# Designing a nanobody against a Streptococcus suis relaxase domain

The target is a relaxase/mobilization nuclease domain-containing protein from Streptococcus suis, possibly just one domain of it.

Target sequence: NKQGAYSWKSELKEYVEQALTSSVRSSEDFIANLQALGVQVKHRTRQGEPIYLYEFVGQDGKTHKAKDYKLGGTAYERQHLLEKIQEVVRSTS

Starting nanobody, numbered sequentially like the target: QVQLQESGGGLVQPGGSLRLSCAASGDVSSLYADGWYRQSPGKQRELVATILSNGETYHVYSVKGRFTISRENAKNAWYLQMNSLKPEDTGVYYCHAIGRNLRHSWGQGTQVTVSS

The two are predicted to dock like this:
Amino acid sequence: NKQGAYSWKSELKEYVEQALTSSVRSSEDFIANLQALGVQVKHRTRQGEPIYLYEFVGQDGKTHKAKDYKLGGTAYERQHLLEKIQEVVRSTS
Amino acid sequence: QVQLQESGGGLVQPGGSLRLSCAASGDVSSLYADGWYRQSPGKQRELVATILSNGETYHVYSVKGRFTISRENAKNAWYLQMNSLKPEDTGVYYCHAIGRNLRHSWGQGTQVTVSS
């Protein structure tokens, strides 16, 4: 593939990164940002642990769904994202 | 509750421009992110552009480079500048807002028609 080839998983990862800004102080803020970017967030479980299920219409016009742990390893898992938010809150409080 | 009111729609030739405005009233302090959606004939309502609480913007691929969202915090208003309009941009445009409580608010819609 050439540089810049479309990947809906890459598009979704960009939305997750945009949704994690220095102004985010809670998981609700993060979810609000995702919803503003057109990404719906559903709550699911994986082996008894909470995870996010994302759903959005990509720039290819198709509906895509992805569990958080399938996006890019531990960096995109719900618990890691929550830890990042808490770290921002601690560093600015 | 937040009330949203769009203005600026109309009929324009291909290649033309329009500027949509959204004015928010009511409990505006609860708003977190603001945006624009559109619904074309025979299609589902789709996101066009959004502006996040930190001022970062997002535009969907089909309008990137042609449309620009902006916000005037002092007026509780945001705008969509639409340039180089195409027939496929025809539809009803809705302003949209999301509060910190994850409540969505919608305007009534304004018609944009791009036709020669």
């Amino acid at each position: 593939n050439k540089q810049g080839a479309y990947s809906w998983k890459s598009e979704l990862k960009e939305y997750v990164e945009q949704a994690l800004t220095s102004s985010v102080r809670s998981s609700e803020d993060f979810i609000a940002n995702l919803q503003a970017l057109g990404v719906q967030v559903k709550h699911r479980t994986r082996q008894g642990e909470p995870i996010y299920l994302y759903e959005f219409v990509g720039q290819d016009g198709k509906t895509h769904k992805a569990k958080d742990y399938k996006l890019g390893g531990t960096a995109y898992e719900r618990q890691h994202l929550l830890e990042k938010i808490q770290e921002v809150v601690r560093s600015t409080s | 509750q937040v009330q949203l009111q769009e203005s600026g729609g109309g009929l324009v030739q291909p290649g033309g421009s329009l500027r949509l405005s959204c004015a928010a009233s009511g409990d505006v302090s609860s708003l977190y992110a603001d945006g624009w959606y559109r619904q074309s004939p025979g299609k589902q309502r789709e996101l066009v552009a959004t502006i996040l609480s930190n001022g970062e913007t997002y535009h969907v691929y089909s309008v990137k480079g042609r449309f620009t969202i902006s916000r005037e915090n002092a007026k509780n208003a945001w705008y969509l500048q639409m340039n180089s309009l195409k027939p496929e941009d025809t539809g009803v445009y809705y302003c949209h807002a999301i509060g910190r409580n994850l409540r969505h608010s919608w305007g009534q819609g304004t018609q944009v028609t791009v036709s020669s």

All structures and binding outcomes here are computed, not measured.

## L52I+I98E+R100Y

The starting design is the current lead. Its Leu52 in CDR2 rests against target Asn33. In CDR3, Ile98 covers target Ala32, Gln35 and Ala36, and Arg100 forms a salt bridge with target Asp29. Is L52I+I98E+R100Y a gain, a loss or a wash?

A large predicted loss, with no reliable pose. Removing a salt bridge and putting charge against alanines could both hurt, but their effects cannot be separated.

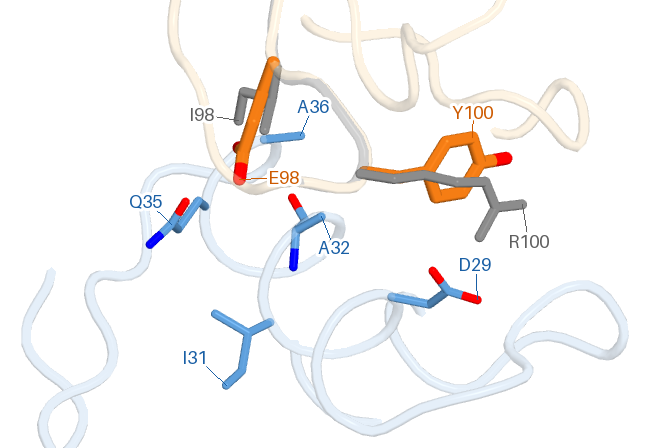
I98E and R100Y overlaid on the lead's pose near target Asp29, Ala32 and Ala36, with old side chains gray, new ones orange and target residues blue. In every panel, a dashed line is a polar contact in that particular model; a bond that most other predictions lack is treated as absent in the text.

## Y32L+T50R+Y58D

Tyr32 in CDR1 touches target Asp29, Ala32 and Asn33. In CDR2, Thr50 hydrogen-bonds to the target's Ala36 backbone and Tyr58 to its Tyr15, and both touch its Leu37. What affinity change is expected from Y32L+T50R+Y58D?

A steep decrease, and the placement becomes uncertain. Two new charges beside a hydrophobic leucine may be responsible.

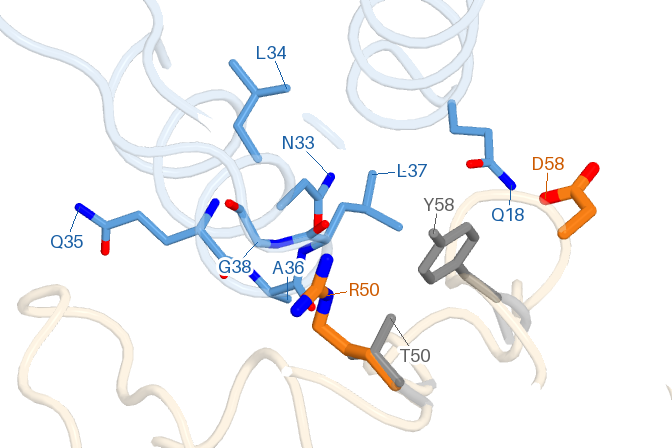
T50R and Y58D overlaid on the lead's pose near target Ala36 and Leu37.

## E56N+Y58M+I98V

Glu56 in CDR2 only grazes target Gln18 and Thr21, while Tyr58 and Ile98 sit against target helices. Should you worry about E56N+Y58M+I98V?

Yes, predicted binding worsens sharply, leaving no dependable pose. Methionine cannot reproduce the tyrosine's hydrogen bond, though any of the three substitutions could matter.

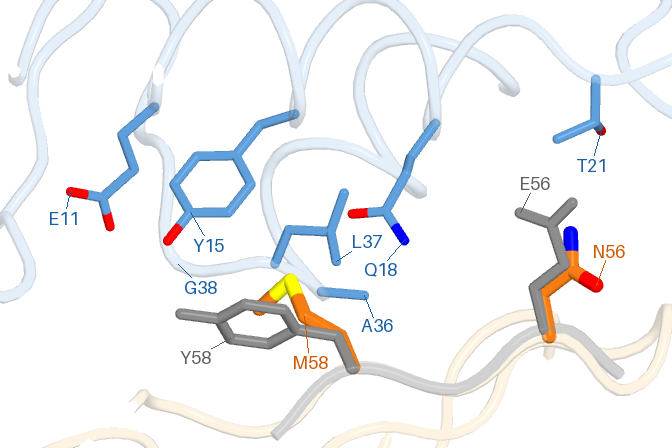
Y58M and E56N overlaid on the lead's pose near target Tyr15, Gln18 and Thr21.

## Y32F+Y58N+L102Y

Alongside the contacts of Tyr32 and Tyr58, Leu102 in CDR3 lies against target Ile31 and Ala32. Is Y32F+Y58N+L102Y worth making?

Probably not: predicted binding falls heavily and the pose is unresolved. Losing the ring at binder position 58 or adding bulk at 102 might explain it.

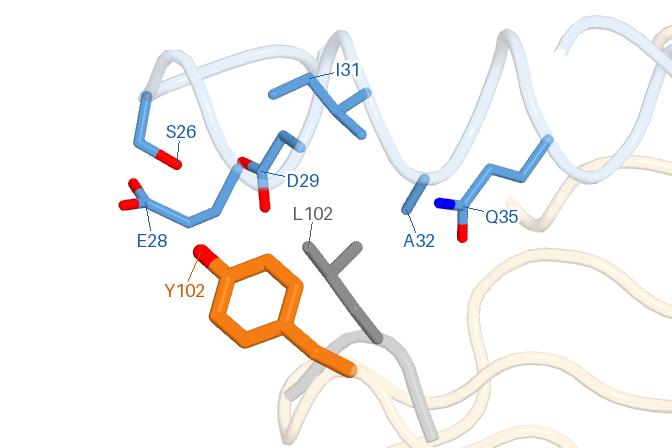
L102Y overlaid on the lead's pose near target Ile31 and Ala32.

## I98H

Ile98 meets target Ala32, Gln35 and Ala36. Is I98H alone an upgrade over the current lead?

No, it is a major predicted downgrade, without a trustworthy pose. A polar ring probably fits poorly against two alanine methyl groups.

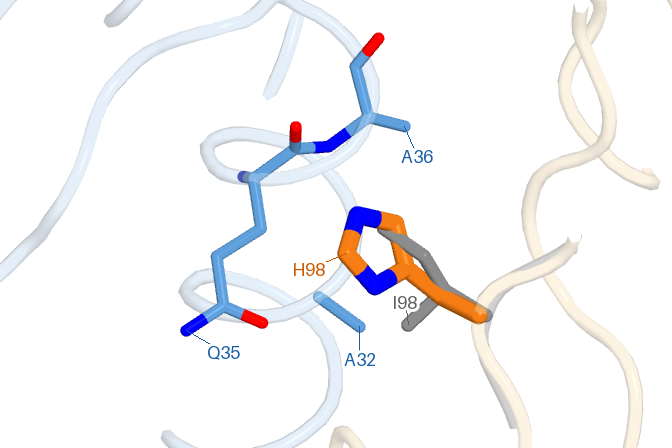
I98H overlaid on the lead's pose near target Ala32, Gln35 and Ala36.

## E56V

Glu56 makes only glancing contact with target Gln18 and Thr21. Does E56V bring a gain, a loss or neither?

A large predicted loss, with no settled pose. Such sparse contacts do not explain it.

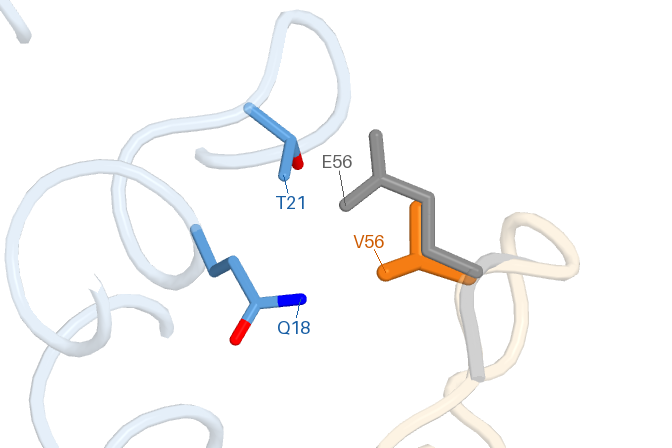
E56V overlaid on the lead's pose near target Gln18 and Thr21.

## I98D

Ile98 offers a hydrocarbon surface to target Ala32 and Ala36. How is I98D expected to change affinity?

It drops steeply, and no convincing complex emerges. Aspartate would likely shed water here without finding a compensating positive charge.

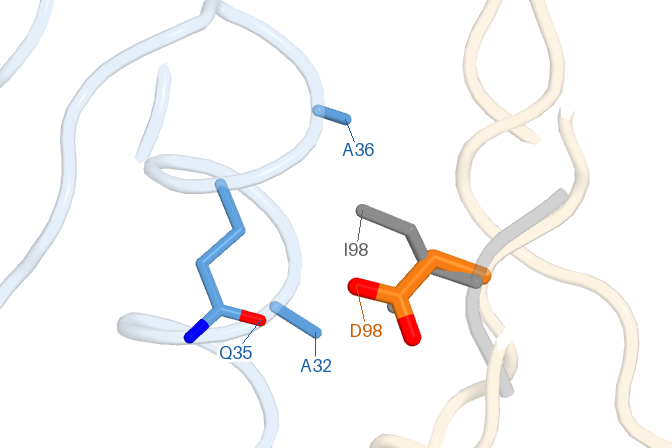
I98D overlaid on the lead's pose near target Ala32, Gln35 and Ala36.

## E56R

Glu56 carries a negative charge at the fringe, by target Gln18 and Thr21. Might reversing it with E56R wreck binding?

Yes, binding is predicted to worsen greatly, with placement again uncertain. Since valine also fares badly, the glutamate may matter in a way its contacts do not reveal.

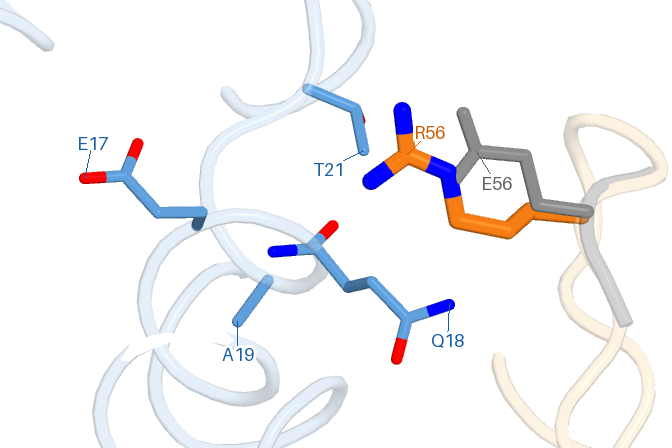
E56R overlaid on the lead's pose near target Glu17, Gln18 and Thr21.

## Y32L+S53N+I98V

Ser53 in CDR2 hydrogen-bonds to target Ser23, while Tyr32 and Ile98 both touch target Ala32. Is Y32L+S53N+I98V worth a try?

Probably, yes. A gain in binding is predicted, and this becomes the current lead. Asn53 hydrogen-bonds to target Thr21, Asn33 and the Ser23 backbone. Leu32 touches only target Ala32, and Val98 keeps the isoleucine's partners.

Framework Tyr37 gains hydrogen bonds to the target backbone at Gln35, Ala36 and Gly38, while Tyr58 loses its bond to target Tyr15. The richer polar network may help, but no single substitution can take the credit.

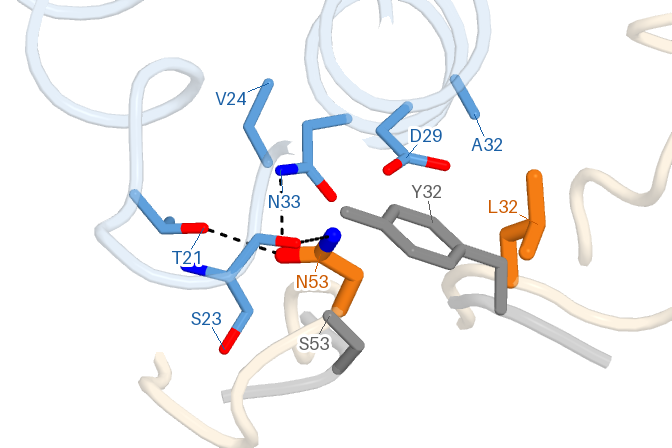
S53N and Y32L near target Thr21, Ser23, Ala32 and Asn33.

## L52R

In the current lead, Leu52 sits among target Gln18, Thr21, Asn33 and Leu37. Is L52R an upgrade?

No, it is a severe predicted downgrade, lacking a credible pose. None of those neighbors can balance arginine's charge, which may be the problem.

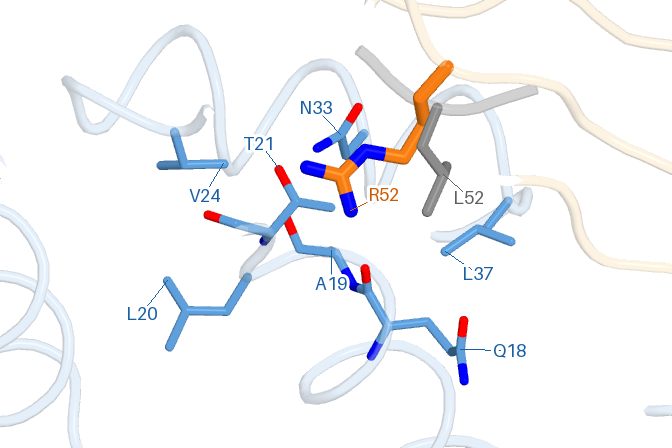
L52R overlaid on the lead's pose near target Gln18, Thr21, Asn33 and Leu37.

## V98I

Val98 contacts target Ala32, Gln35 and Ala36. Is restoring isoleucine with V98I a gain, a loss or a wash?

A large predicted loss, and the pose becomes unreliable. Isoleucine is accommodated in the starting design, so perhaps the current lead leaves less room for its extra carbon.

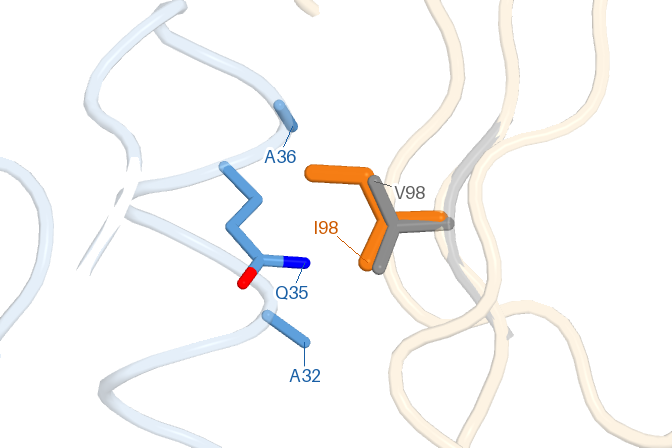
V98I overlaid on the lead's pose near target Ala32, Gln35 and Ala36.

## T50D

Thr50 hydrogen-bonds to the target's Ala36 backbone and touches its Leu37. What is the expected affinity change for T50D?

A sharp decrease, with no clear placement. Threonine's hydroxyl can donate a hydrogen bond to a backbone carbonyl, whereas charged aspartate cannot, which is a plausible cause.

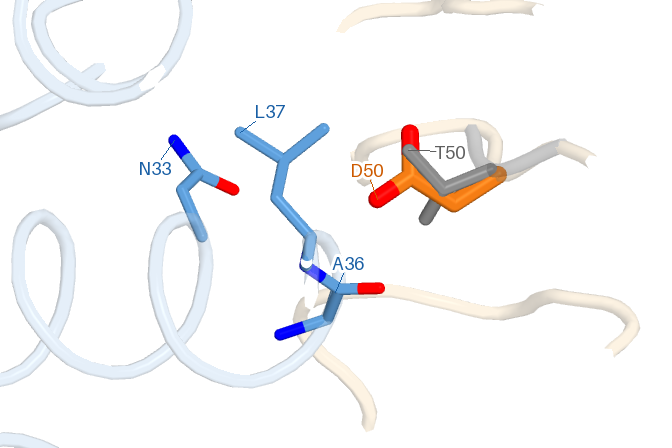
T50D overlaid on the lead's pose near target Asn33, Ala36 and Leu37.

## L52F

Leu52 touches target Gln18, Thr21, Asn33 and Leu37. Is L52F cause for worry?

No, it is predicted to enhance binding greatly, and it joins Leu32, Asn53 and Val98 in the current lead. Phe52 lies against target Thr21, Asn33 and Leu37, its broad ring probably filling the space better.

Nearby, Asn53 gains a hydrogen bond to target Ser23 but loses one to Thr21, and Asn54 gains one to target Ser22. Tyr37 gives up its bond to the target's Gln35 backbone.

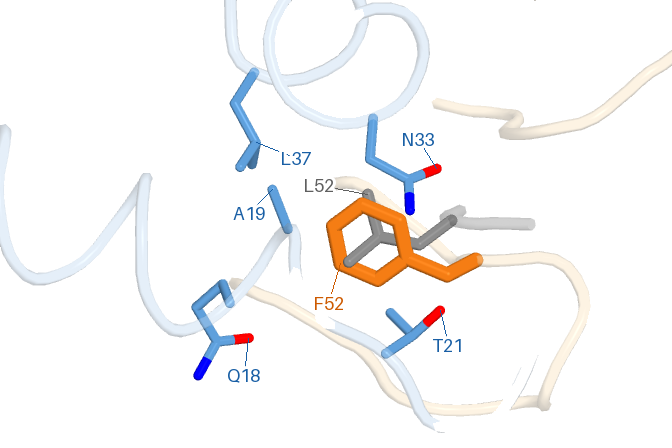
L52F near target Thr21, Asn33 and Leu37.

## N101F

Asn101 in CDR3 just brushes target Glu28. Is N101F worthwhile?

Probably not, as predicted binding falls a long way. Phe101 hardly reaches that glutamate either. Elsewhere, Tyr37 loses its bond to the target's Ala36 backbone, Leu47 leaves target Tyr15, and Thr50 leaves target Leu37. The binder may shift as a whole, though the local contacts do not say why.

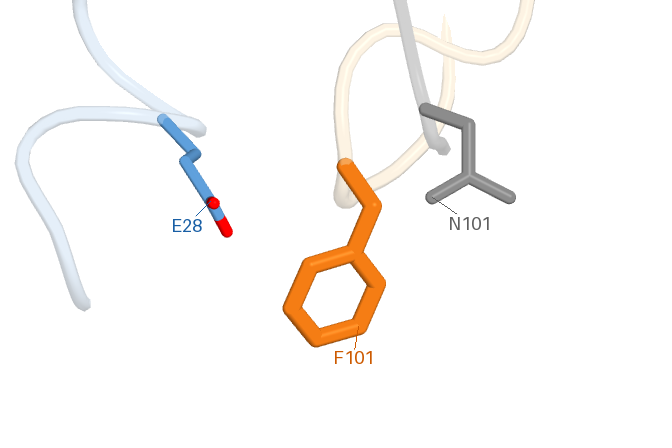
N101F near target Glu28.

## L32F

Leu32 touches only target Ala32. Is L32F an upgrade over the current lead?

No, it is a predicted sideways move, so leucine stays. Phe32 reaches target Ser23, Asp29 and Asn33 instead. However, Asn53 loses its hydrogen bond to target Ser23, and Tyr58 and Val60 lose interactions with target Gln59. The gains and losses may cancel.

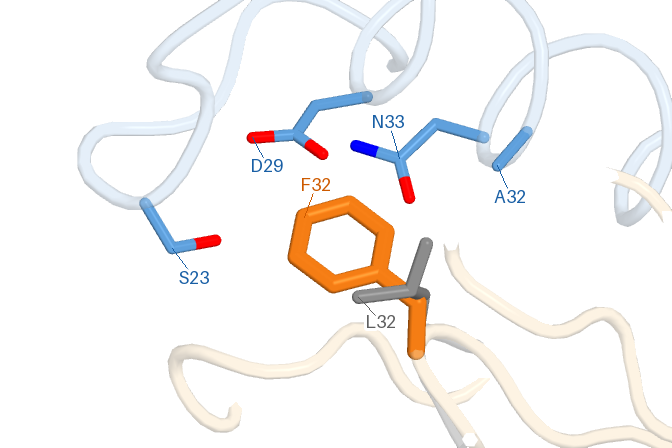
L32F near target Ser23, Asp29, Ala32 and Asn33.

## T50M

Thr50 pairs its hydrogen bond to the target's Ala36 backbone with contact to target Leu37. Is T50M a gain, a loss or a wash?

A large predicted loss. Met50 touches both residues but makes no hydrogen bond, while Leu32 leaves target Ala32 and Leu47 leaves target Tyr15. Together with T50D, this suggests that the site needs a small hydrogen-bond donor.

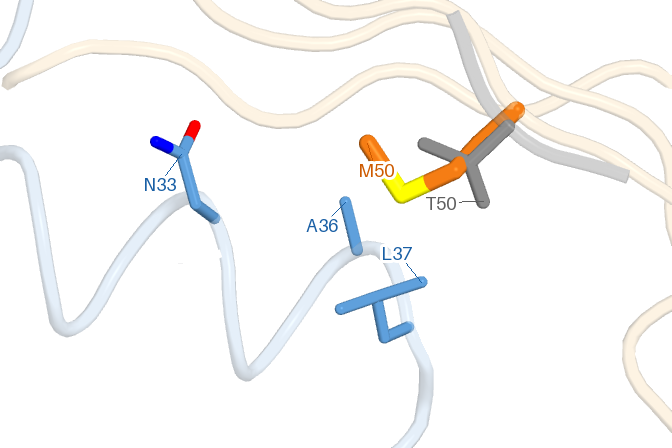
T50M near target Ala36 and Leu37.

## F52N

Phe52 covers target Thr21, Asn33 and Leu37. What should F52N do to affinity?

A steep decrease is predicted. Asn52 only skims target Thr21, Ser23 and Asn33. A few contacts appear elsewhere, but Thr50 and Asn53 lose their hydrogen bonds to target Ala36 and Ser23, respectively. A small polar side chain probably leaves this space underfilled.

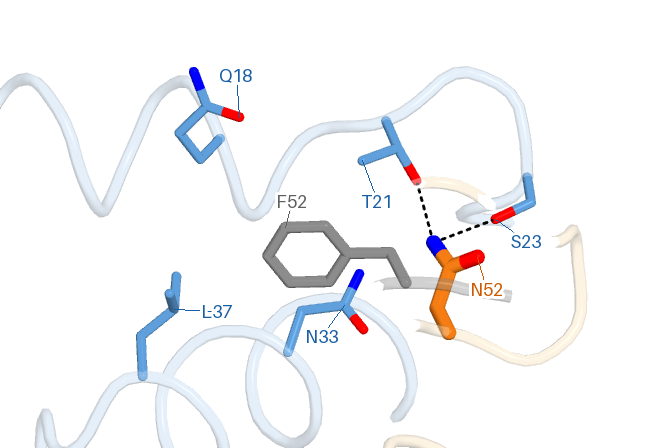
F52N near target Thr21, Ser23, Asn33 and Leu37.

## T50Y+F52L+Y58H

Thr50, Phe52 and Tyr58 all touch target Leu37. Tyr58 also lies against target Glu14, Tyr15 and Gln18 and hydrogen-bonds to target Gln59. Could T50Y+F52L+Y58H damage binding?

Yes, it is predicted to worsen greatly. Tyr50 touches target Ala36 without the backbone bond, and Leu52 trades target Thr21 for Gln18. His58 hydrogen-bonds to target Gln18 instead of Gln59. Undoing the favorable L52F probably contributes, but the shares are unknown.

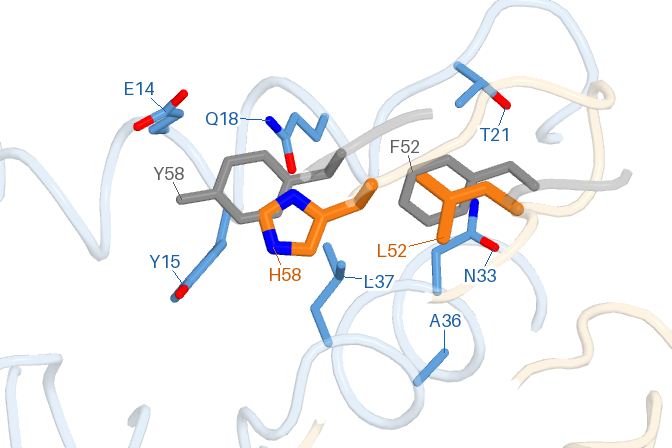
Y58H and F52L near target Tyr15, Gln18, Asn33 and Leu37.

## The resulting design

The best design overall carries Y32L+L52F+S53N+I98V. It is predicted to bind far better than the start, with a confidently modelled interface.

Final sequence: QVQLQESGGGLVQPGGSLRLSCAASGDVSSLLADGWYRQSPGKQRELVATIFNNGETYHVYSVKGRFTISRENAKNAWYLQMNSLKPEDTGVYYCHAVGRNLRHSWGQGTQVTVSS

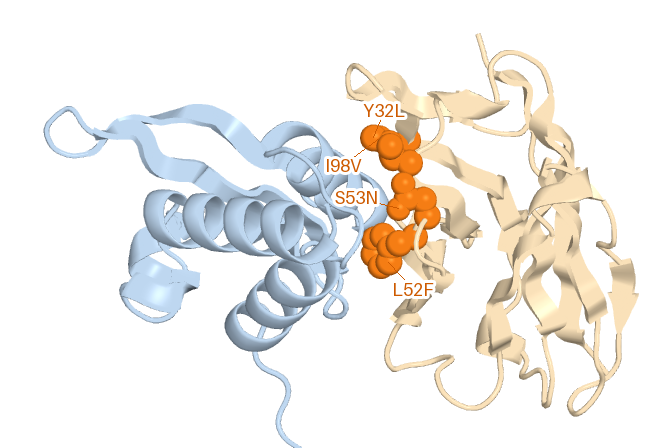
The whole final complex, with the target pale blue, the binder pale orange and side chains that differ from the start as orange spheres.

## What this target wants

The predictions favor uncharged side chains against the target helix bearing Ala32, Ala36 and Leu37. On the binder, that means a large hydrophobic ring at 52, compact valine at 98 and threonine at 50 to bond with the target backbone. Position 32 accepts leucine or phenylalanine.

Polar contacts surround this core. Asn53 and Asn54 bond to target Ser23 and Ser22, Arg100 pairs with target Asp29, and His104 bonds to target Gln35. Leu102 covers target Ile31, while Tyr37, Leu47 and Tyr61 add framework contacts. Tyr58 looks worth keeping, though it is only ever replaced in combination.

The predictions argue against charge at binder positions 50, 52 and 98, extra bulk at 50 or 98, and a small polar residue at 52. They also favor keeping Glu56 and Asn101, however little those residues touch the target.